Target, a YbjN domain-containing protein: MPDAEAGSDALGPFEAPEPADPDTSRLLRDFVGRSGYEAGSSGHGWRILVPMRLDRRQAVYFGQAGTDTEGRPIVSLVSVCGPASDRDARVLLKLNARSVDGHFAIKVLRGEEYFVVIRNLTADSLANLDAGGLVRRIAESADCLEDRLSRGLDLY

Starting minibinder, 93 residues: SEEEAIRRARRYAKLGSDAFVGGDDEEAERQENELEEVLQRLFGSGSAAELVERIRRLLASSAGLSPSRRALLAAALFAALNLRVVRRWLARQ

Modelled complex:
């Protein structure tokens, strides 16, 4: 009976109960259009599908993720890498030190821990970004995580 | 070959994970059934948790592994972790 929060995470990163305000929703929609990728609604945000090699597609979830300490709307790009493991967390922290477009993190999705690539931005910064380039780099980073780790990149 | 089987297992694991996160439980289960069959053929019968432990032991105990063999076992471990996650969730439903 104590798993109510597990149910709230059941359907991807942006199954939040409240939608983005109208101005933020417009900024999200404009960003998705500028990205040039196929996309559709997902909860209160967007699911963007980025083509990878060999007919694979990597999803990037995009939506409002709260506000900063000054009340500005924060938006997130999130792409799922795979189940989290304790072995890899230190390596991911080292990789984050050189990250430009997003960082690795753990999110709980449907009651299970996953590594994700995430980029958080103020909503008003979206207009000045290369939407297609950023979305593609987030997707590529998430798609390649397991290959990087399986090659034995032991930074410790 | 074993290499091709492990590459297939990784593909099944990714498709299953994407379906699971996206809420498509039937598709997730279909992909995880294929994944389980491949991993059991490669590493012996057992639960997802037993497969994970077996592969971890292979990685830990084998100082003489070539880099390519180590990478293949790491990919198999990734796939087995995906299987365990989805099987654990399905068992609670």

The site on the target combines strands bearing Q58, Y61, V80, P83, E112 and Y114, a loop carrying R110, and a helix presenting D143, E146, D147 and S150. The binder meets this mixed hydrophobic and charged surface mainly through helices 1 and 4. All structures and binding outcomes described here are computed predictions, not measurements. Replacements are always in the binder, and target residues are marked as such.

## Mutant 1: G23->Y + A74->S

Loop residue G23 grazes target L11 and R110, while A74 in helix 4 has no steady partner. The pair is predicted to destabilize the complex severely, and no reliable pose emerges. The loop may need glycine's backbone freedom, but the two effects cannot be separated here.

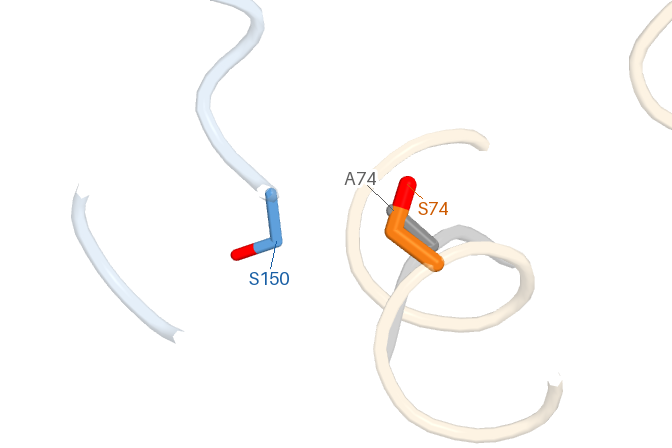
A74->S overlaid on the earlier pose near target S150, with the old side chain gray, the new one orange and the target blue. Here and below, any dashes link polar atoms that lie close in one sampled model; the text counts only contacts that most of the models share.

## Mutant 2: V21->P

V21 in helix 1 rests against target V80, L109 and Y114 and shares a backbone hydrogen bond with target G12. Predicted affinity decreases sharply, and the binder cannot be placed with confidence. Proline lacks an amide hydrogen and restricts the backbone, so it probably distorts this end of the helix.

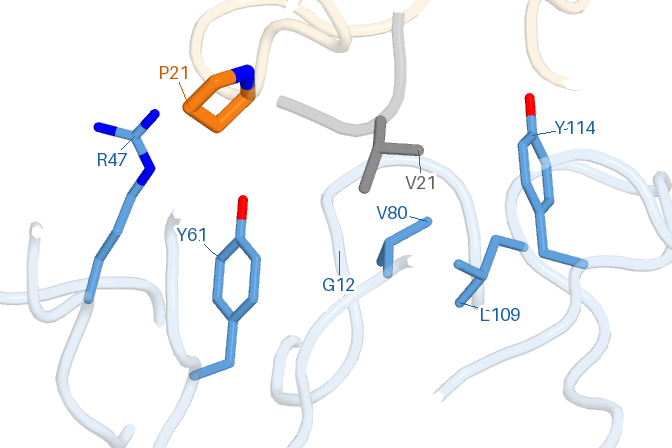
V21->P overlaid on the earlier pose, with target G12, V80, L109 and Y114.

## Mutant 3: F20->L + D25->E + F78->L

F20 in helix 1 lies against target R110 and Y114, D25 in helix 2 forms a salt bridge with that arginine, and F78 in helix 4 contacts target E146. This mutant comes out far behind in the prediction, with no dependable binding mode. Losing two aromatic rings may thin the packing, although the longer acid could also contribute.

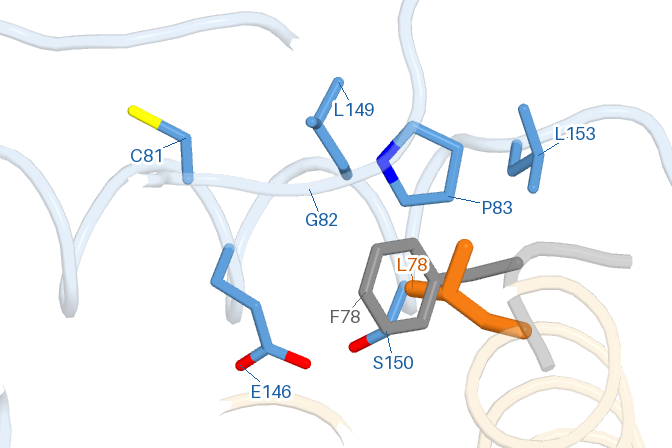
F78->L with target P83, E146, L149 and S150.

## Mutant 4: G23->E

The loop glycine that brushes target L11 and R110 now changes alone. The result is expected to be a much weaker binder, and its placement is uncertain. Since the original contacts are slight, the likely problem is a turn that cannot accommodate the side chain or its backbone preferences.

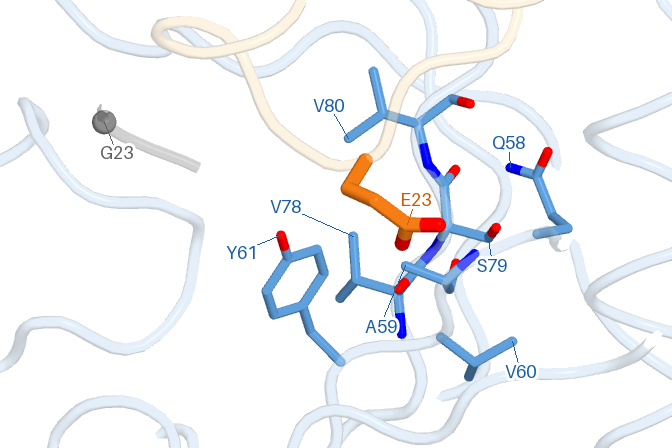
G23->E overlaid on the earlier pose, with target Q58, A59, Y61 and V80.

## Mutant 5: R10->H + G23->D + A71->S

R10 in helix 1 forms a salt bridge with target E146. G23 lightly contacts target L11 and R110, as A71 in helix 4 does target S150. The combination is far inferior by the score and yields no trustworthy pose. Histidine, mostly neutral, is a poor substitute in a salt bridge, but losing the glycine could be enough by itself.

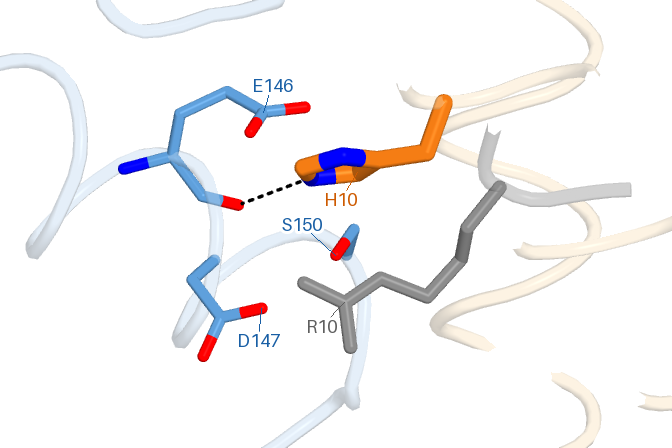
R10->H with target E146, D147 and S150.

## Mutant 6: F20->T + F78->M

The ring of F20 meets target R110 and Y114, and that of F78 meets target E146. A large decrease in predicted affinity follows, leaving the binding mode unresolved. Neither small threonine nor flexible methionine offers a flat aromatic face, which one or both positions may need.

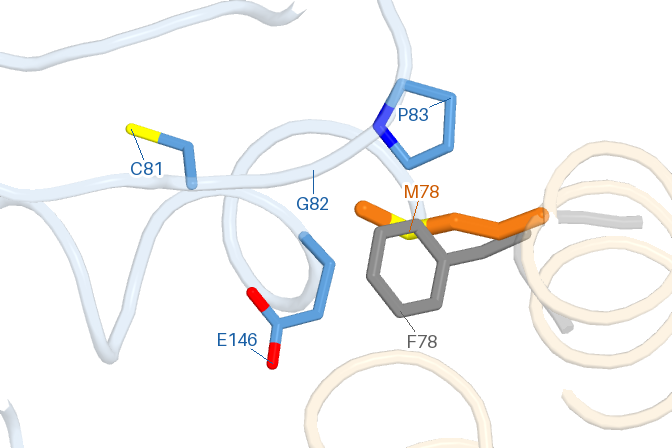
F78->M overlaid on the earlier pose, with target G82, P83 and E146.

## Mutant 7: E2->A + R30->E + V85->F

These residues, in helices 1, 2 and 4, make no lasting contact with the target. Replacing them is predicted to destabilize the complex greatly, and no convincing pose is found. The contacts do not explain this result. The starting sequence remains the best design so far.

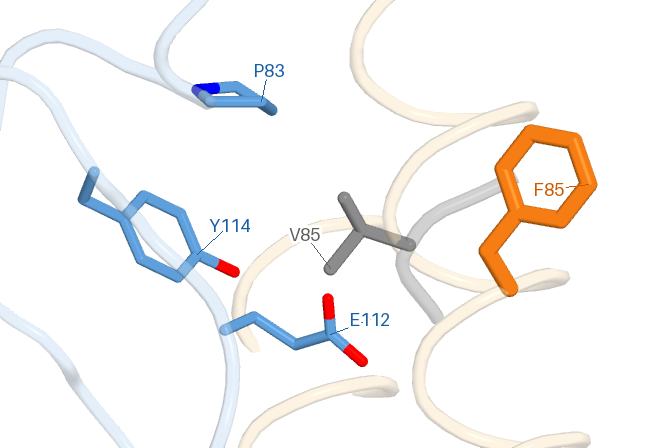
V85->F overlaid on the earlier pose, with target P83, E112 and Y114.

## Mutant 8: D18->E

D18 in helix 1 has no regular partner on the target. Predicted affinity increases, making this the best design so far. E18 only skims target R57 and Q58, but the binder shifts: K14 gains a salt bridge with target D143, while R10 loses its bridge to target E146. The benefit probably comes from this repositioning, even though it brings K14 and R10 near the positive target residues R56 and R151.

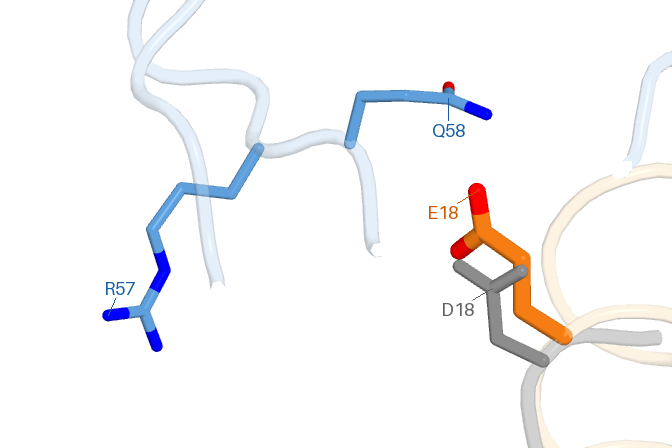
D18->E with target R57 and Q58.

## Mutant 9: A75->Q + F78->M

In the shifted pose, A75 in helix 4 sits against target R151, and F78 nestles among target P83, L149 and S150. The mutant comes out behind in the prediction. Q75 hydrogen-bonds to the backbone of target S150, but the binder moves, M78 ends up at target S85 and R87, and R10 loses its bonds to target D147 and S150. The new contacts apparently do not repay those lost.

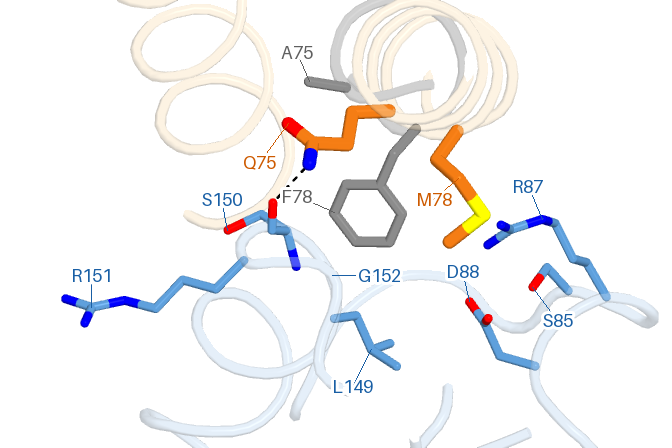
A75->Q + F78->M with target S85, R87, S150 and R151.

## Mutant 10: S17->K + A74->H

S17 in helix 1 just reaches target Y114, and A74 rests on target G152. This pair is predicted to stabilize the complex, and both replacements are carried forward. K17 lies along target V80 and Y114, hydrogen-bonds to the backbone of target C81 and forms a salt bridge with target E146. H74 makes only glancing contacts with target R87, S150 and R151. Lysine's hydrocarbon stem and charged tip seem well suited to this spot, though its contribution is not isolated.

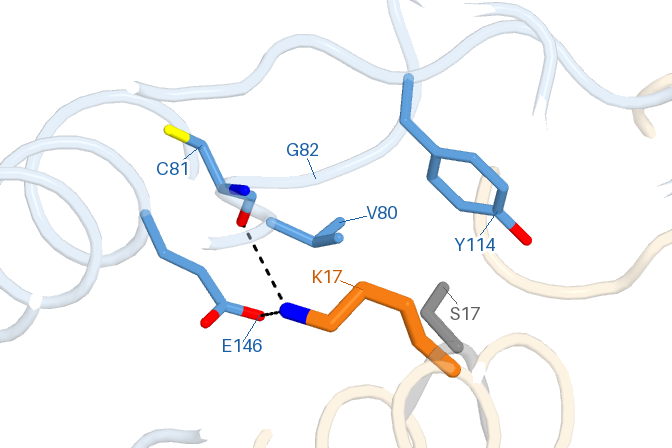
S17->K with target V80, C81, Y114 and E146.

## Mutant 11: L81->R + L90->R

Both leucines belong to helix 4, where L81 grazes target P83 and L90 has no steady contact. The mutant is superior by the score and becomes the best design so far. R81 lies against target P83 and hydrogen-bonds to the backbone of target P83 and A84, while R90 remains unengaged. Arginine's reach toward backbone carbonyls is a plausible reason, but a more polar surface at position 90 may also help.

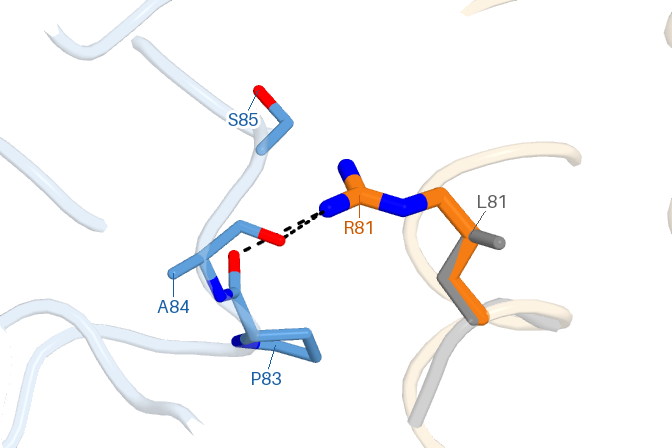
L81->R with target P83, A84 and S85.

## Mutant 12: F20->Y

F20 presses against target R110 and Y114, and its backbone hydrogen-bonds to the arginine. With tyrosine, the design is expected to be a weaker binder. Y20 keeps the same contacts, so they offer no explanation. Perhaps the added hydroxyl sheds water without finding a partner.

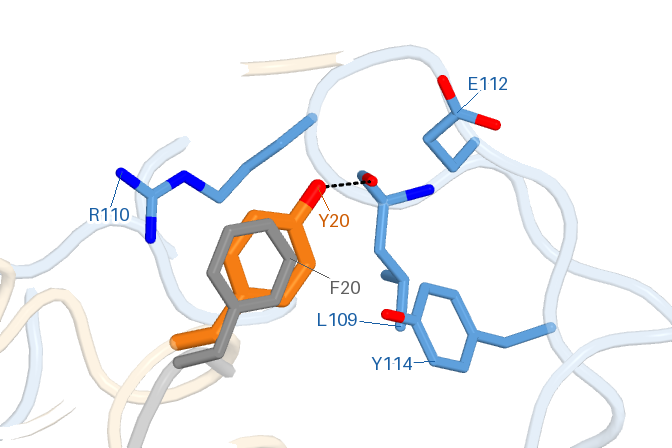
F20->Y with target L109, R110, E112 and Y114.

## Mutant 13: R8->E + Q31->N + A49->D

None of these residues, in helices 1, 2 and 3, engages the target. Predicted affinity is essentially unchanged, and the replacements are not kept. The new side chains also stay out of the interface. Elsewhere, W89 gains contacts with target R110 and E112 as R88 loses its salt bridge to the latter, changes that may offset each other.

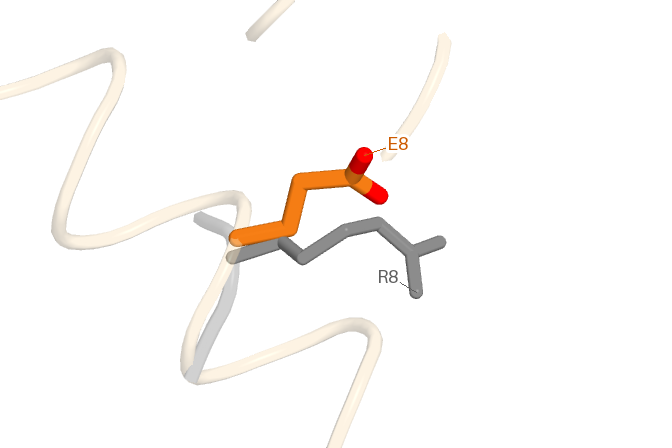
R8->E, with no target residue close enough to draw.

## Mutant 14: E18->L + F20->N

E18 now hydrogen-bonds to the backbone of target A59, despite lying near the like charge of target E146, and F20 contacts target R110 and Y114. The prediction puts this mutant far behind. L18 leans on target R57, N20 has no steady contact, and in the altered pose K14 loses its hydrogen bond to target Q58. Small, polar asparagine probably cannot replace the ring, though L18 may share the blame.

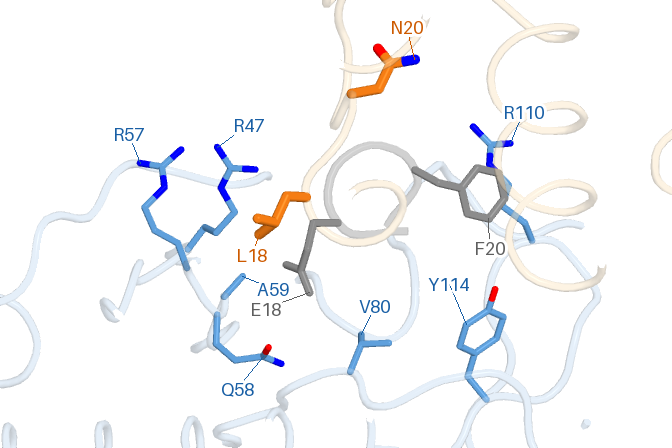
E18->L + F20->N with target R57, A59, R110 and Y114.

## Mutant 15: E18->D + V21->F + V85->F

E18 bonds to the backbone of target A59, V21 rests on target Y61 and V80, and V85 now meets target P83, E112 and Y114. The mutant is about level by the score and is not adopted. D18 forms a salt bridge with target R56, F21 contacts target P13, Y61 and V80, and F85 contacts target L109, E112 and Y114. However, the binder shifts and F20 lets go of target R110, which may cancel the gains.

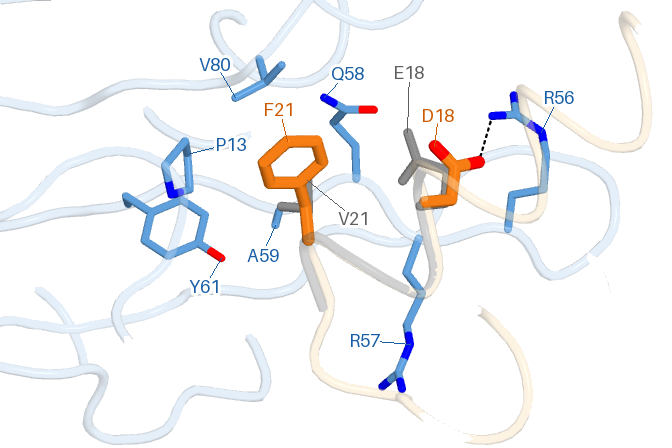
E18->D + V21->F with target P13, R56, Y61 and V80, the old binder overlaid on the new pose.

## Mutant 16: V85->Y + R88->Y

In helix 4, V85 sits against target P83, E112 and Y114, and R88 forms a salt bridge with that glutamate. Predicted affinity decreases steeply, with no reliable placement of the binder. Since mutant 15 tolerates a ring at position 85, the lost charge or the extra hydroxyl there seems a likelier cause than the size of residue 85 alone.

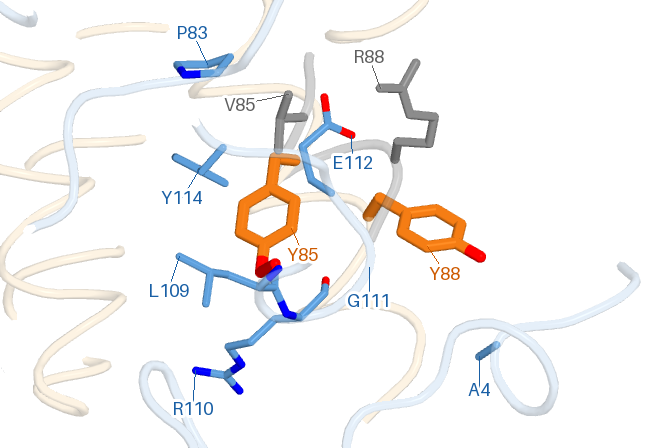
V85->Y + R88->Y with target P83, E112 and Y114.

## Mutant 17: A9->M + G22->A + E32->F

G22, at the end of helix 1, hydrogen-bonds through its backbone to target Y61. A9 in helix 1 and E32 in helix 2 have no steady target partners. This mutant comes out ahead in the prediction, and all three replacements are kept. A22 meets target R47, V21 gains target F14 and F78 gains target G82, although R10 loses its salt bridge with target D147. Alanine may firm up the helix while adding contact. M9 and F32 remain outside the interface but could act through the fold.

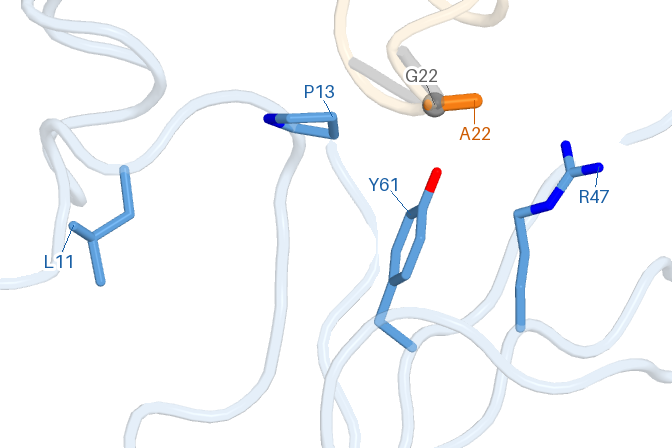
G22->A with target L11, P13, R47 and Y61.

## Mutant 18: F20->K + A75->G

F20 lies against target R110 and Y114, and A75 shares a backbone hydrogen bond with target S150. The pair is predicted to destabilize the complex strongly. Both positions retain their backbone hydrogen bonds, but K20 loses the ring's packing. A positive charge beside target R110 is probably unfavorable, and glycine may also loosen helix 4.

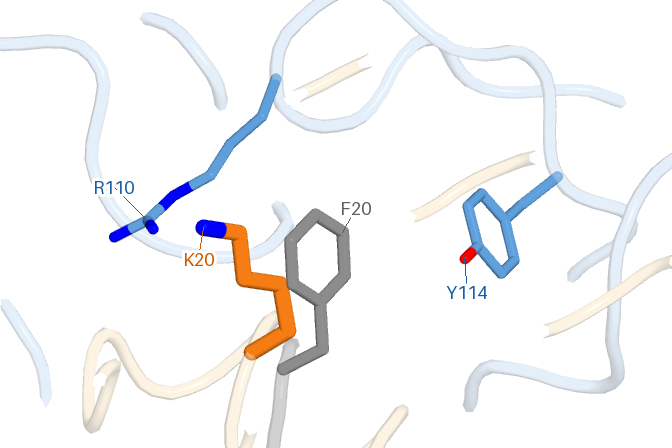
F20->K with target R110 and Y114.

## What the predictions favor

The best design overall is mutant 17: SEEEAIRRMRRYAKLGKEAFVAGDDEEAERQFNELEEVLQRLFGSGSAAELVERIRRLLASSAGLSPSRRALLHAALFAARNLRVVRRWRARQ

It carries A9->M + S17->K + D18->E + G22->A + E32->F + A74->H + L81->R + L90->R. Its interface is modelled with confidence, and it is expected to be a much stronger binder than the starting design.

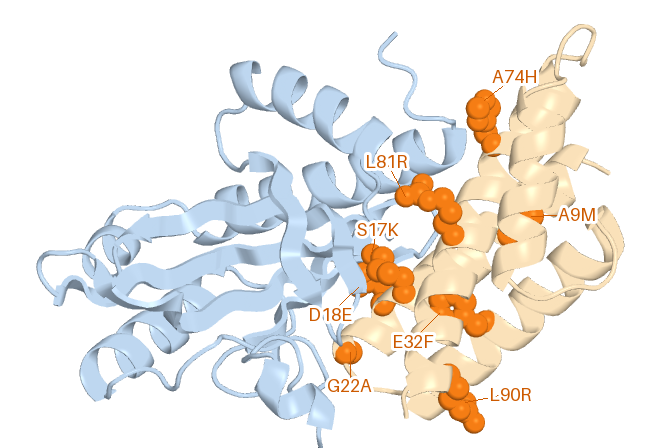
The final complex, with the target pale blue, the binder pale orange and side chains that differ from the start as orange spheres.

The predictions favor hydrophobic packing from helices 1 and 4: phenylalanine at 20 against target R110 and Y114, a nonpolar side chain at 21 against target F14, Y61 and V80, phenylalanine at 78 beside target P83 and L149, and valine at 85 against target P83 and Y114. The evidence is clearest for F20, where even tyrosine falls behind. F78 is only ever replaced in combination.

Around this core, the favored side chains are long and mostly positive. K14 and K17 face the acidic patch of target D143 and E146, R10 bonds to target S150, R81 reaches the backbone of target P83 and A84, and R88 and R92 pair with target E112. Acids have a place at 18, where glutamate bonds to the backbone of target A59, and at 25, opposite target R110.

The predictions disfavor proline at 21, the tested replacements of G23 and F20, and combinations that remove F78 or R88. New contacts alone are a poor guide, because a replacement that adds some can shift the binder and cost it others.